# Side-chain replacements in a minibinder against a Parcubacteria response regulator

The binder covered a partly greasy, partly charged helical face and neighbouring loops of a response regulator from the Parcubacteria group. The target sequence may represent just one domain of that protein.

Target: MNTKVKILIIEDDKDQIFMYRFKFEKEGFAFFSARTGAEGIKTAKTEKPDLILLDLILINESGVDILEKLKADEAVKNIPVIILTNLAKKELKARAQELGIVDFIIKTQILPAELVARVKKALKI

Starting binder, 64 residues: MPSEEQRRRNRQTATILDLFIDDYLAEGGGTEELRQAYRDFRERGDYDLRDVREFFRSFMEAIQ

The target's helical face presented F18, M19 and F22 between acidic D15 and basic K23, with loop residues N86, T108 and L111 nearby. The binder met it with its first and third helices. All structures and outcomes here were computed, and no binding was measured. Each round applied replacements to the baseline, the best design up to that point.

## Round 1: L19Y/D23M/F56A

Binder L19 lay against target T108 and L111, and binder F56 against target F18 and M19. Binder D23 formed a salt bridge with target K23, touched P112 and A113, and hydrogen-bonded to the A113 backbone. The variant scored far below the baseline. No reliable complex was predicted, so the loss could not be traced to one replacement.

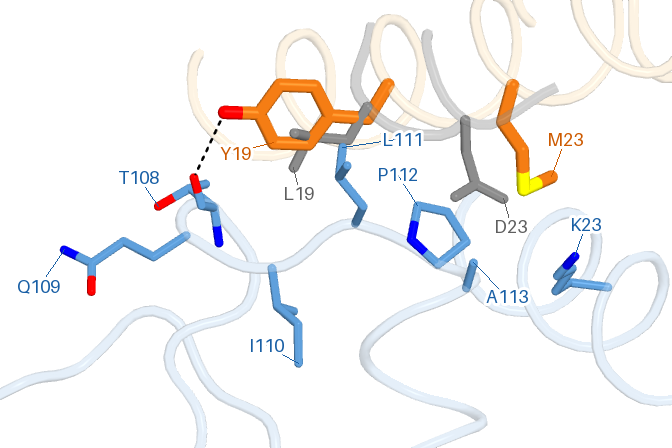
Binder L19Y/D23M near target K23, T108 and L111, with old side chains gray, new ones orange and target residues blue. Here and below, any dashes link polar atoms that lie close in one sampled model; only those that persist from model to model count as bonds in the text.

## Round 2: F20M

The ring of binder F20 rested on target M19, Y20 and P112. With methionine, the predicted effect was negative. Contact with target Y20 disappeared, suggesting that a flexible chain filled this hydrophobic patch less well than a flat ring.

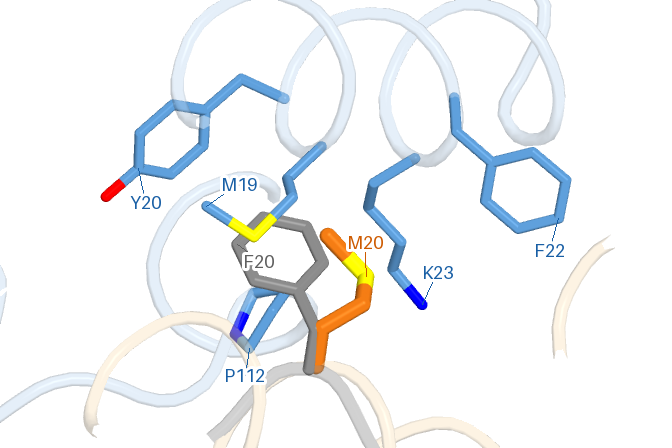
Binder F20M beside target M19, Y20 and P112.

## Round 3: Q12T/T15N

Binder Q12 touched target N86 and T108, and binder T15 also met T108. The pair scored level with the baseline and was not kept. Threonine hydrogen-bonded to target N86 while asparagine only grazed T108, so this edge seemed to tolerate different polar side chains.

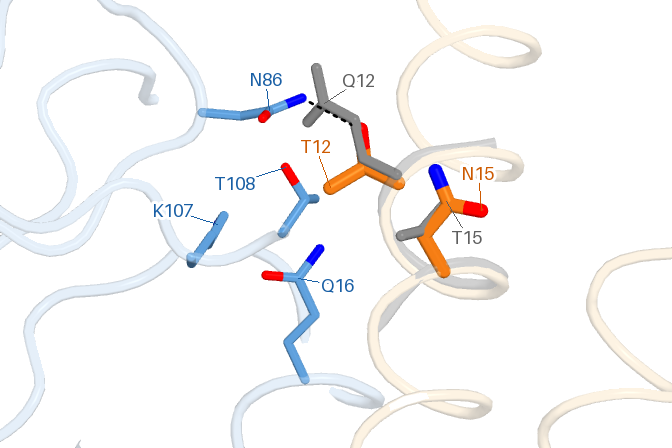
Binder Q12T/T15N near target N86 and T108.

## Round 4: T13N/I16F/F20M

Binder T13 hydrogen-bonded to target D13 and Q16. Binder I16 sat among target Q16, M19, K107 and T108, next to the patch covered by binder F20. The predicted effect was strongly negative, and the binder's placement became uncertain. F20M had already cost something alone, and phenylalanine may have crowded position 16.

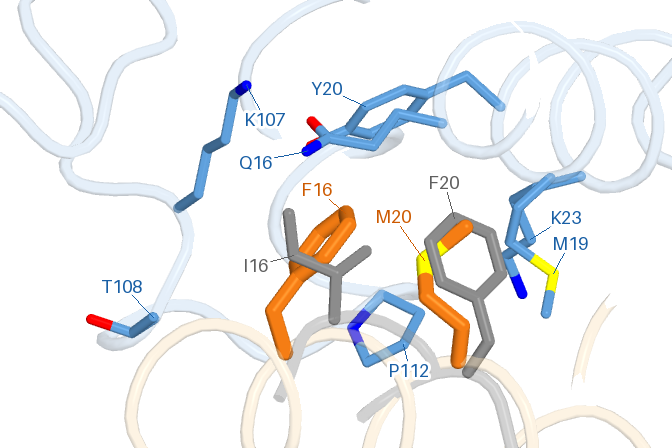
Binder I16F/F20M near target Q16, M19, T108 and P112.

## Round 5: F20Y/F56I

Both binder phenylalanines touched target M19, with F20 also reaching Y20 and P112, and F56 reaching F18. This design scored below the baseline. Isoleucine kept the partners of F56. Tyrosine hydrogen-bonded to the target M19 backbone and exchanged target Y20 for K23, but the added bond evidently did not make the pair worthwhile.

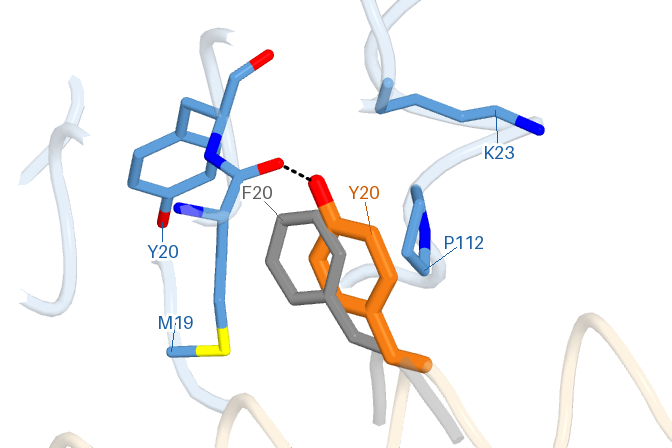
Binder F20Y beside target M19, Y20, K23 and P112.

## Round 6: L19F/F20M

Binder L19 leaned on target T108 and L111, and binder F20 on target M19, Y20 and P112. Replacing both had a negative predicted effect. The new ring added target I110 and P112, and methionine added K23, so the wider contact did not explain the result.

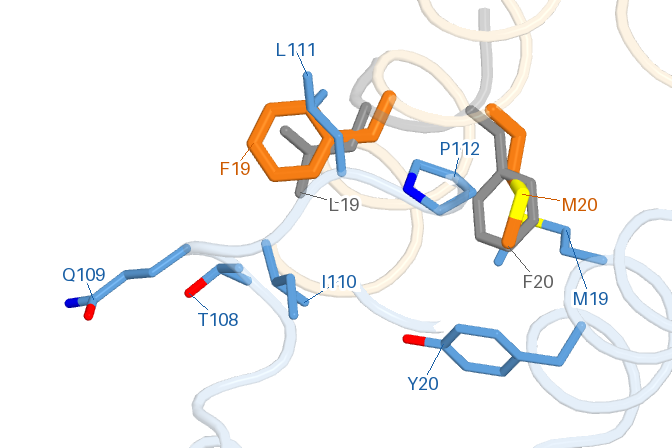
Binder L19F/F20M near target M19, I110, L111 and P112.

## Round 7: L19V/F56L

These replacements shrank binder L19, at target T108 and L111, and binder F56, at target F18 and M19. The score fell far below the baseline. No dependable binding mode emerged, and the idea that two separate patches had loosened at once remained a guess.

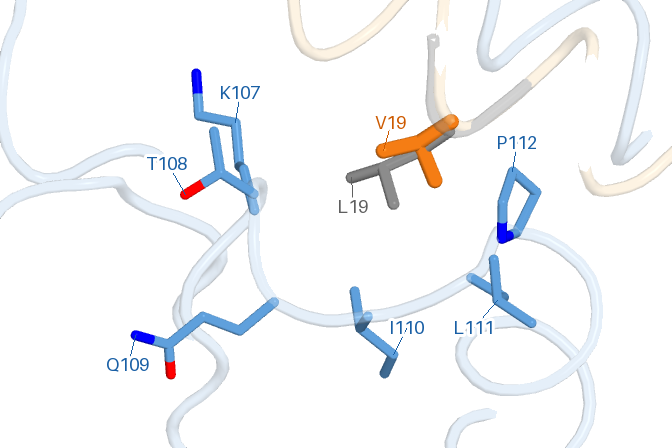
Binder L19V beside target T108 and L111.

## Round 8: T13K/L19S/M60Y

Binder T13 had hydrogen bonds to target D13 and Q16, binder L19 met target T108 and L111, and binder M60 touched target F22. The predicted effect was neutral, and the baseline stayed. Lysine formed salt bridges with target D13 and D15, serine only brushed P112, and tyrosine lay against F18. Binder D23 lost its hold on target A113, so gains and losses may have cancelled.

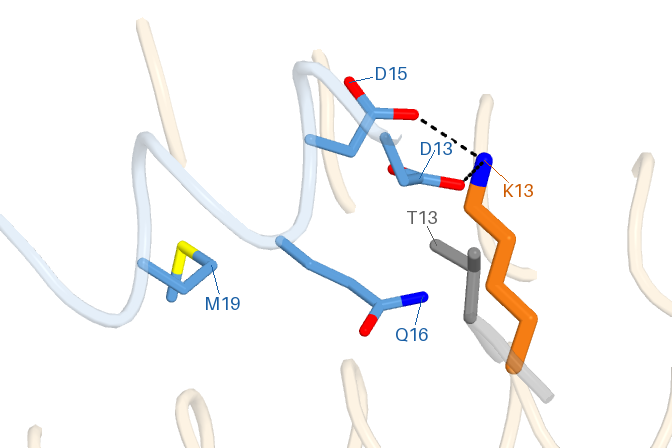
Binder T13K near target D13, D15 and Q16.

## Round 9: F56M

Binder F56, on the third helix, covered target F18 and M19. Methionine scored about even with the baseline and was not adopted. It kept both contacts, suggesting that a long hydrophobic chain could stand in for this ring.

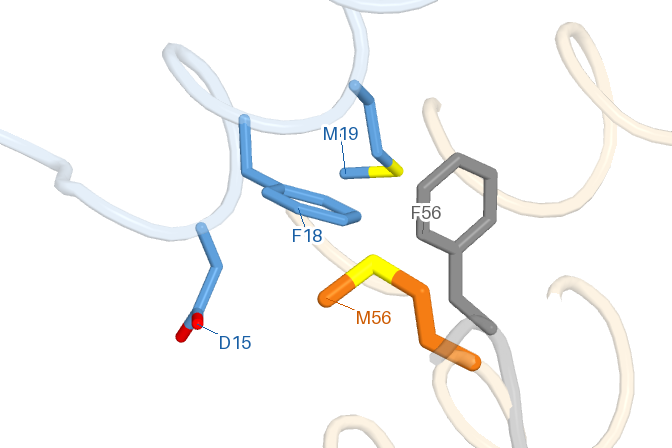
Binder F56M beside target D15, F18 and M19.

## Round 10: T13P/D23N/R57L

Binder T13 hydrogen-bonded to target D13 and Q16, while binder D23 and R57 formed salt bridges with target K23 and D15, respectively. Together the replacements had a strongly negative predicted effect. The complex could not be modelled with confidence. Removing two charge pairs and putting proline in a helix were both plausible causes.

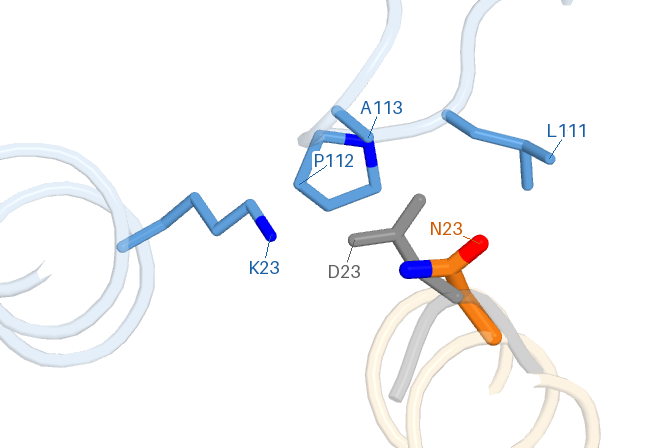
Binder D23N near target K23, P112 and A113.

## Round 11: Q12E/L19K/D23E

Binder Q12 met target N86 and T108, binder L19 met target T108 and L111, and binder D23 bridged target K23 and the A113 backbone. This variant scored far above the baseline and replaced it.

Both glutamates kept their predecessors' contacts, lysine retained target L111, and binder L17 gained target D15. The longer acid at position 23 may have reached its partners more comfortably, and lysine can offer a hydrocarbon stem while its charge stays in water. No replacement was tested alone, so the credit belonged to the set.

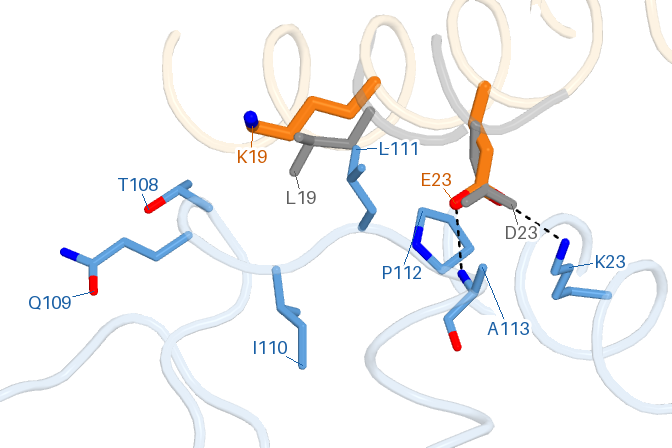
Binder D23E/L19K near target K23, L111, P112 and A113.

## Round 12: L17R/F56Y

In the new baseline, binder L17 touched target D15, and binder F56 touched target D15, F18 and M19. The predicted effect was strongly negative. Arginine met target M19 instead of pairing with D15, and the salt bridge from binder E27 to target K23 was lost. Tyrosine also gave up target D15. Adding polar groups beside the hydrophobic patch may have shifted the binder.

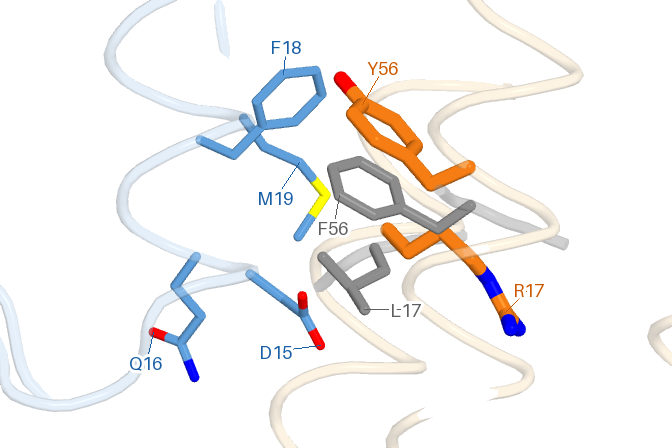
Binder F56Y/L17R near target D15, F18 and M19.

## Round 13: T13Q

Binder T13 now hydrogen-bonded only to target Q16. Glutamine scored above the baseline and was carried forward. It made just glancing contact with target D13 and Q16, which did not explain the gain. Binder K19 acquired a hydrogen bond to the target T108 backbone, and glutamine's greater preference for helices may have helped.

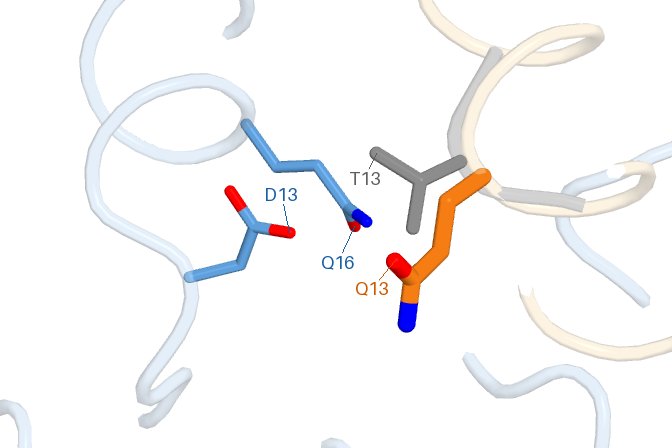
Binder T13Q beside target D13 and Q16.

## Round 14: N10D/D18F

Binder N10 and D18, both on the first helix, had no persistent partner on the target. The predicted effect was positive, and this design became the baseline. Neither new residue engaged the target consistently, and binder K19 lost its backbone hydrogen bond. Any benefit was presumably indirect, perhaps through the binder's own fold.

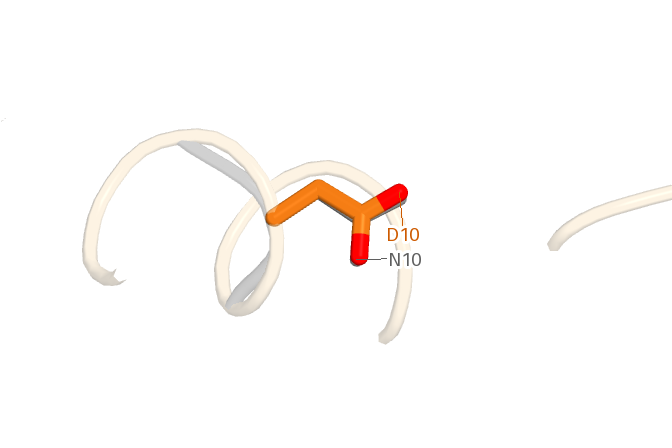
Binder N10D, with no target residue close enough to be drawn.

## Round 15: E23L/F56V

Binder E23 held target K23, P112 and A113, while binder F56 lay on target D15 and M19. The pair scored far below the baseline. Leucine kept only target P112, and valine had no lasting target contact. Losing polar bonds on one helix and hydrophobic reach on the other probably both mattered.

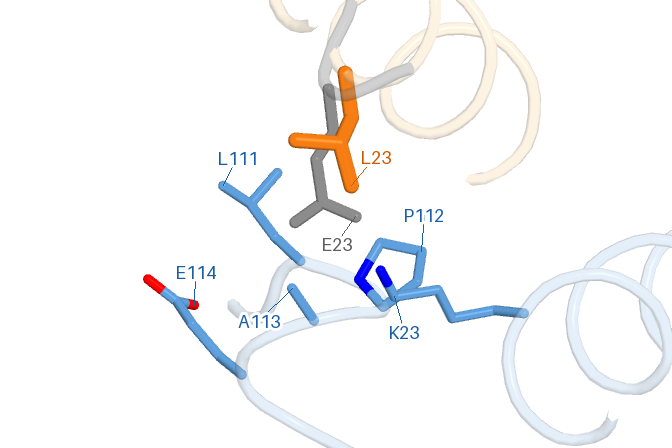
Binder E23L near target K23, P112 and A113.

## Round 16: I16L/F20Y/R53S

Binder I16 touched target Q16, M19, K107 and T108, and binder F20 touched target M19, F22 and P112. Binder R53 formed salt bridges with target D13 and D15. A large negative effect was predicted. Leucine lost target M19, tyrosine lost P112, and serine gave up both salt bridges. New hydrogen bonds from binder Q13 apparently could not compensate.

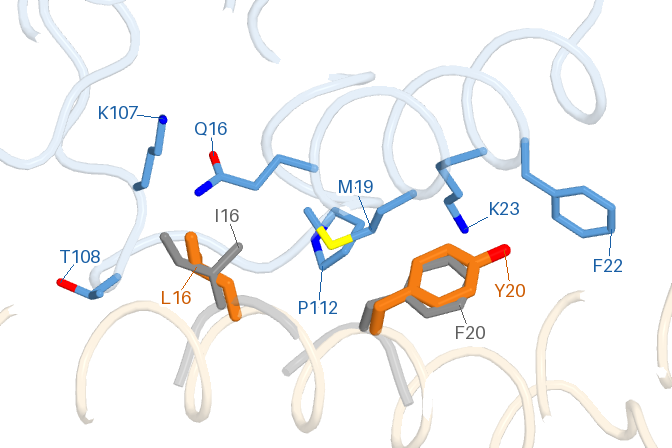
Binder I16L/F20Y near target Q16, M19, F22 and P112.

## Round 17: I16V/L25F

Binder I16 was nestled among target Q16, M19, K107 and T108, whereas binder L25 had no regular target contact. The score was essentially unchanged, and neither replacement was kept. Phenylalanine stayed off the interface. Valine preserved isoleucine's partners, perhaps because both branch close to the backbone, unlike the leucine and phenylalanine tried there earlier.

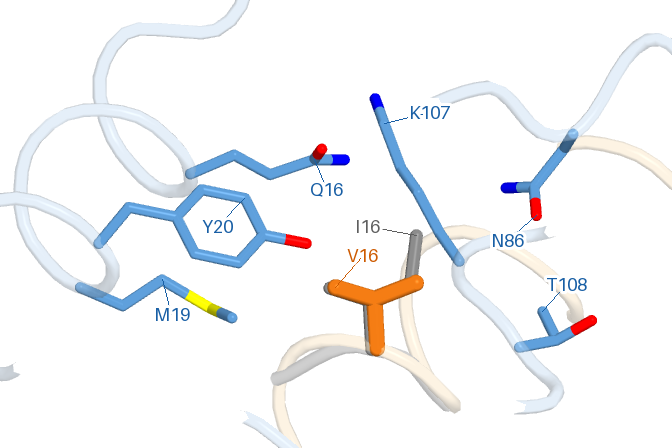
Binder I16V among target Q16, M19, K107 and T108.

## Round 18: L17N

Binder L17 rested against target D15. Asparagine alone put the design far below the baseline. It made no sustained target contact, and binder I16 lost target Q16. As the arginine variant had hinted, this position probably needed a nonpolar side chain, perhaps partly to support the binder's own helices.

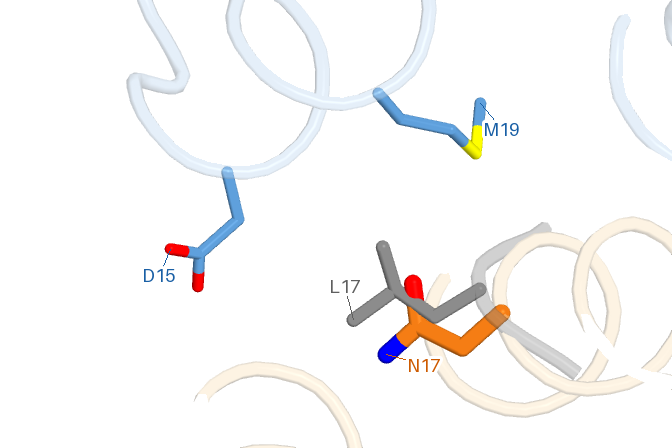
Binder L17N near target D15 and M19.

## Round 19: E23W

Binder E23 paired with target K23, touched P112 and A113, and hydrogen-bonded to the A113 backbone. For tryptophan, the predicted effect was negative. It lay against target K23 and P112 without either polar bond, and binder E27 also lost its salt bridge to K23. Bulk seemed a poor substitute for a carboxylate.

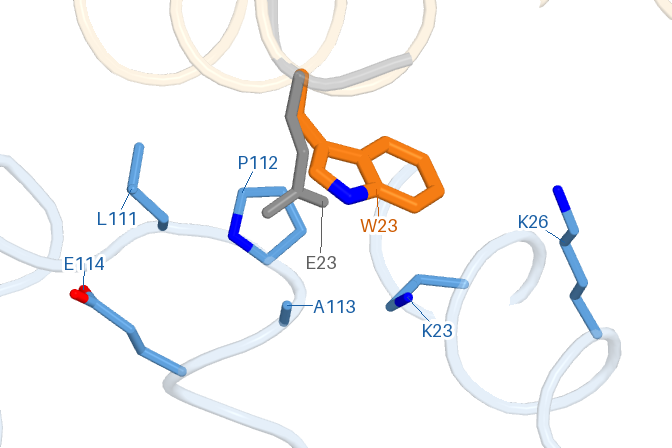
Binder E23W beside target K23, P112 and A113.

## The final design and what the target wants

The best design came from round 14 and carried N10D/Q12E/T13Q/D18F/L19K/D23E. It scored far above the start, with a confidently predicted interface.

Final binder: MPSEEQRRRDREQATILFKFIDEYLAEGGGTEELRQAYRDFRERGDYDLRDVREFFRSFMEAIQ

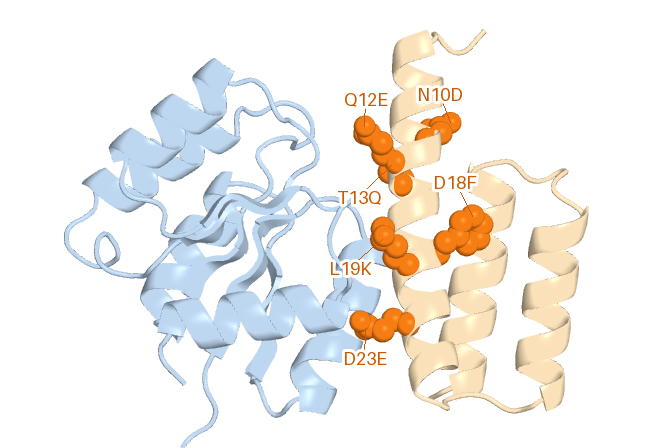
The final complex, with the target pale blue, the binder pale orange and side chains that differ from the start as orange spheres.

The predictions favored a hydrophobic centre over target F18, M19 and F22. On the binder, that meant isoleucine or valine at 16, leucine at 17, phenylalanine at 20, and phenylalanine or methionine at 56, with M60 and I63 covering target F22.

They also favored complementary charges on either side. An acid at binder position 23, glutamate in the best design, engaged target K23 and the A113 backbone, with binder E27 also pairing with K23. Binder R53 and R57 faced the acidic patch around target D15, though neither was replaced alone. At the edges, glutamine was preferred to threonine at binder position 13, and E12 and K19 suited the target's loops as part of a set with E23.

The changes to avoid, by these predictions, were removing the acid at binder position 23, making 17 polar and replacing F20. Every design with alanine, valine, leucine or isoleucine at 56 also scored lower, although always alongside other replacements. Extra contacts alone did not ensure better predicted binding.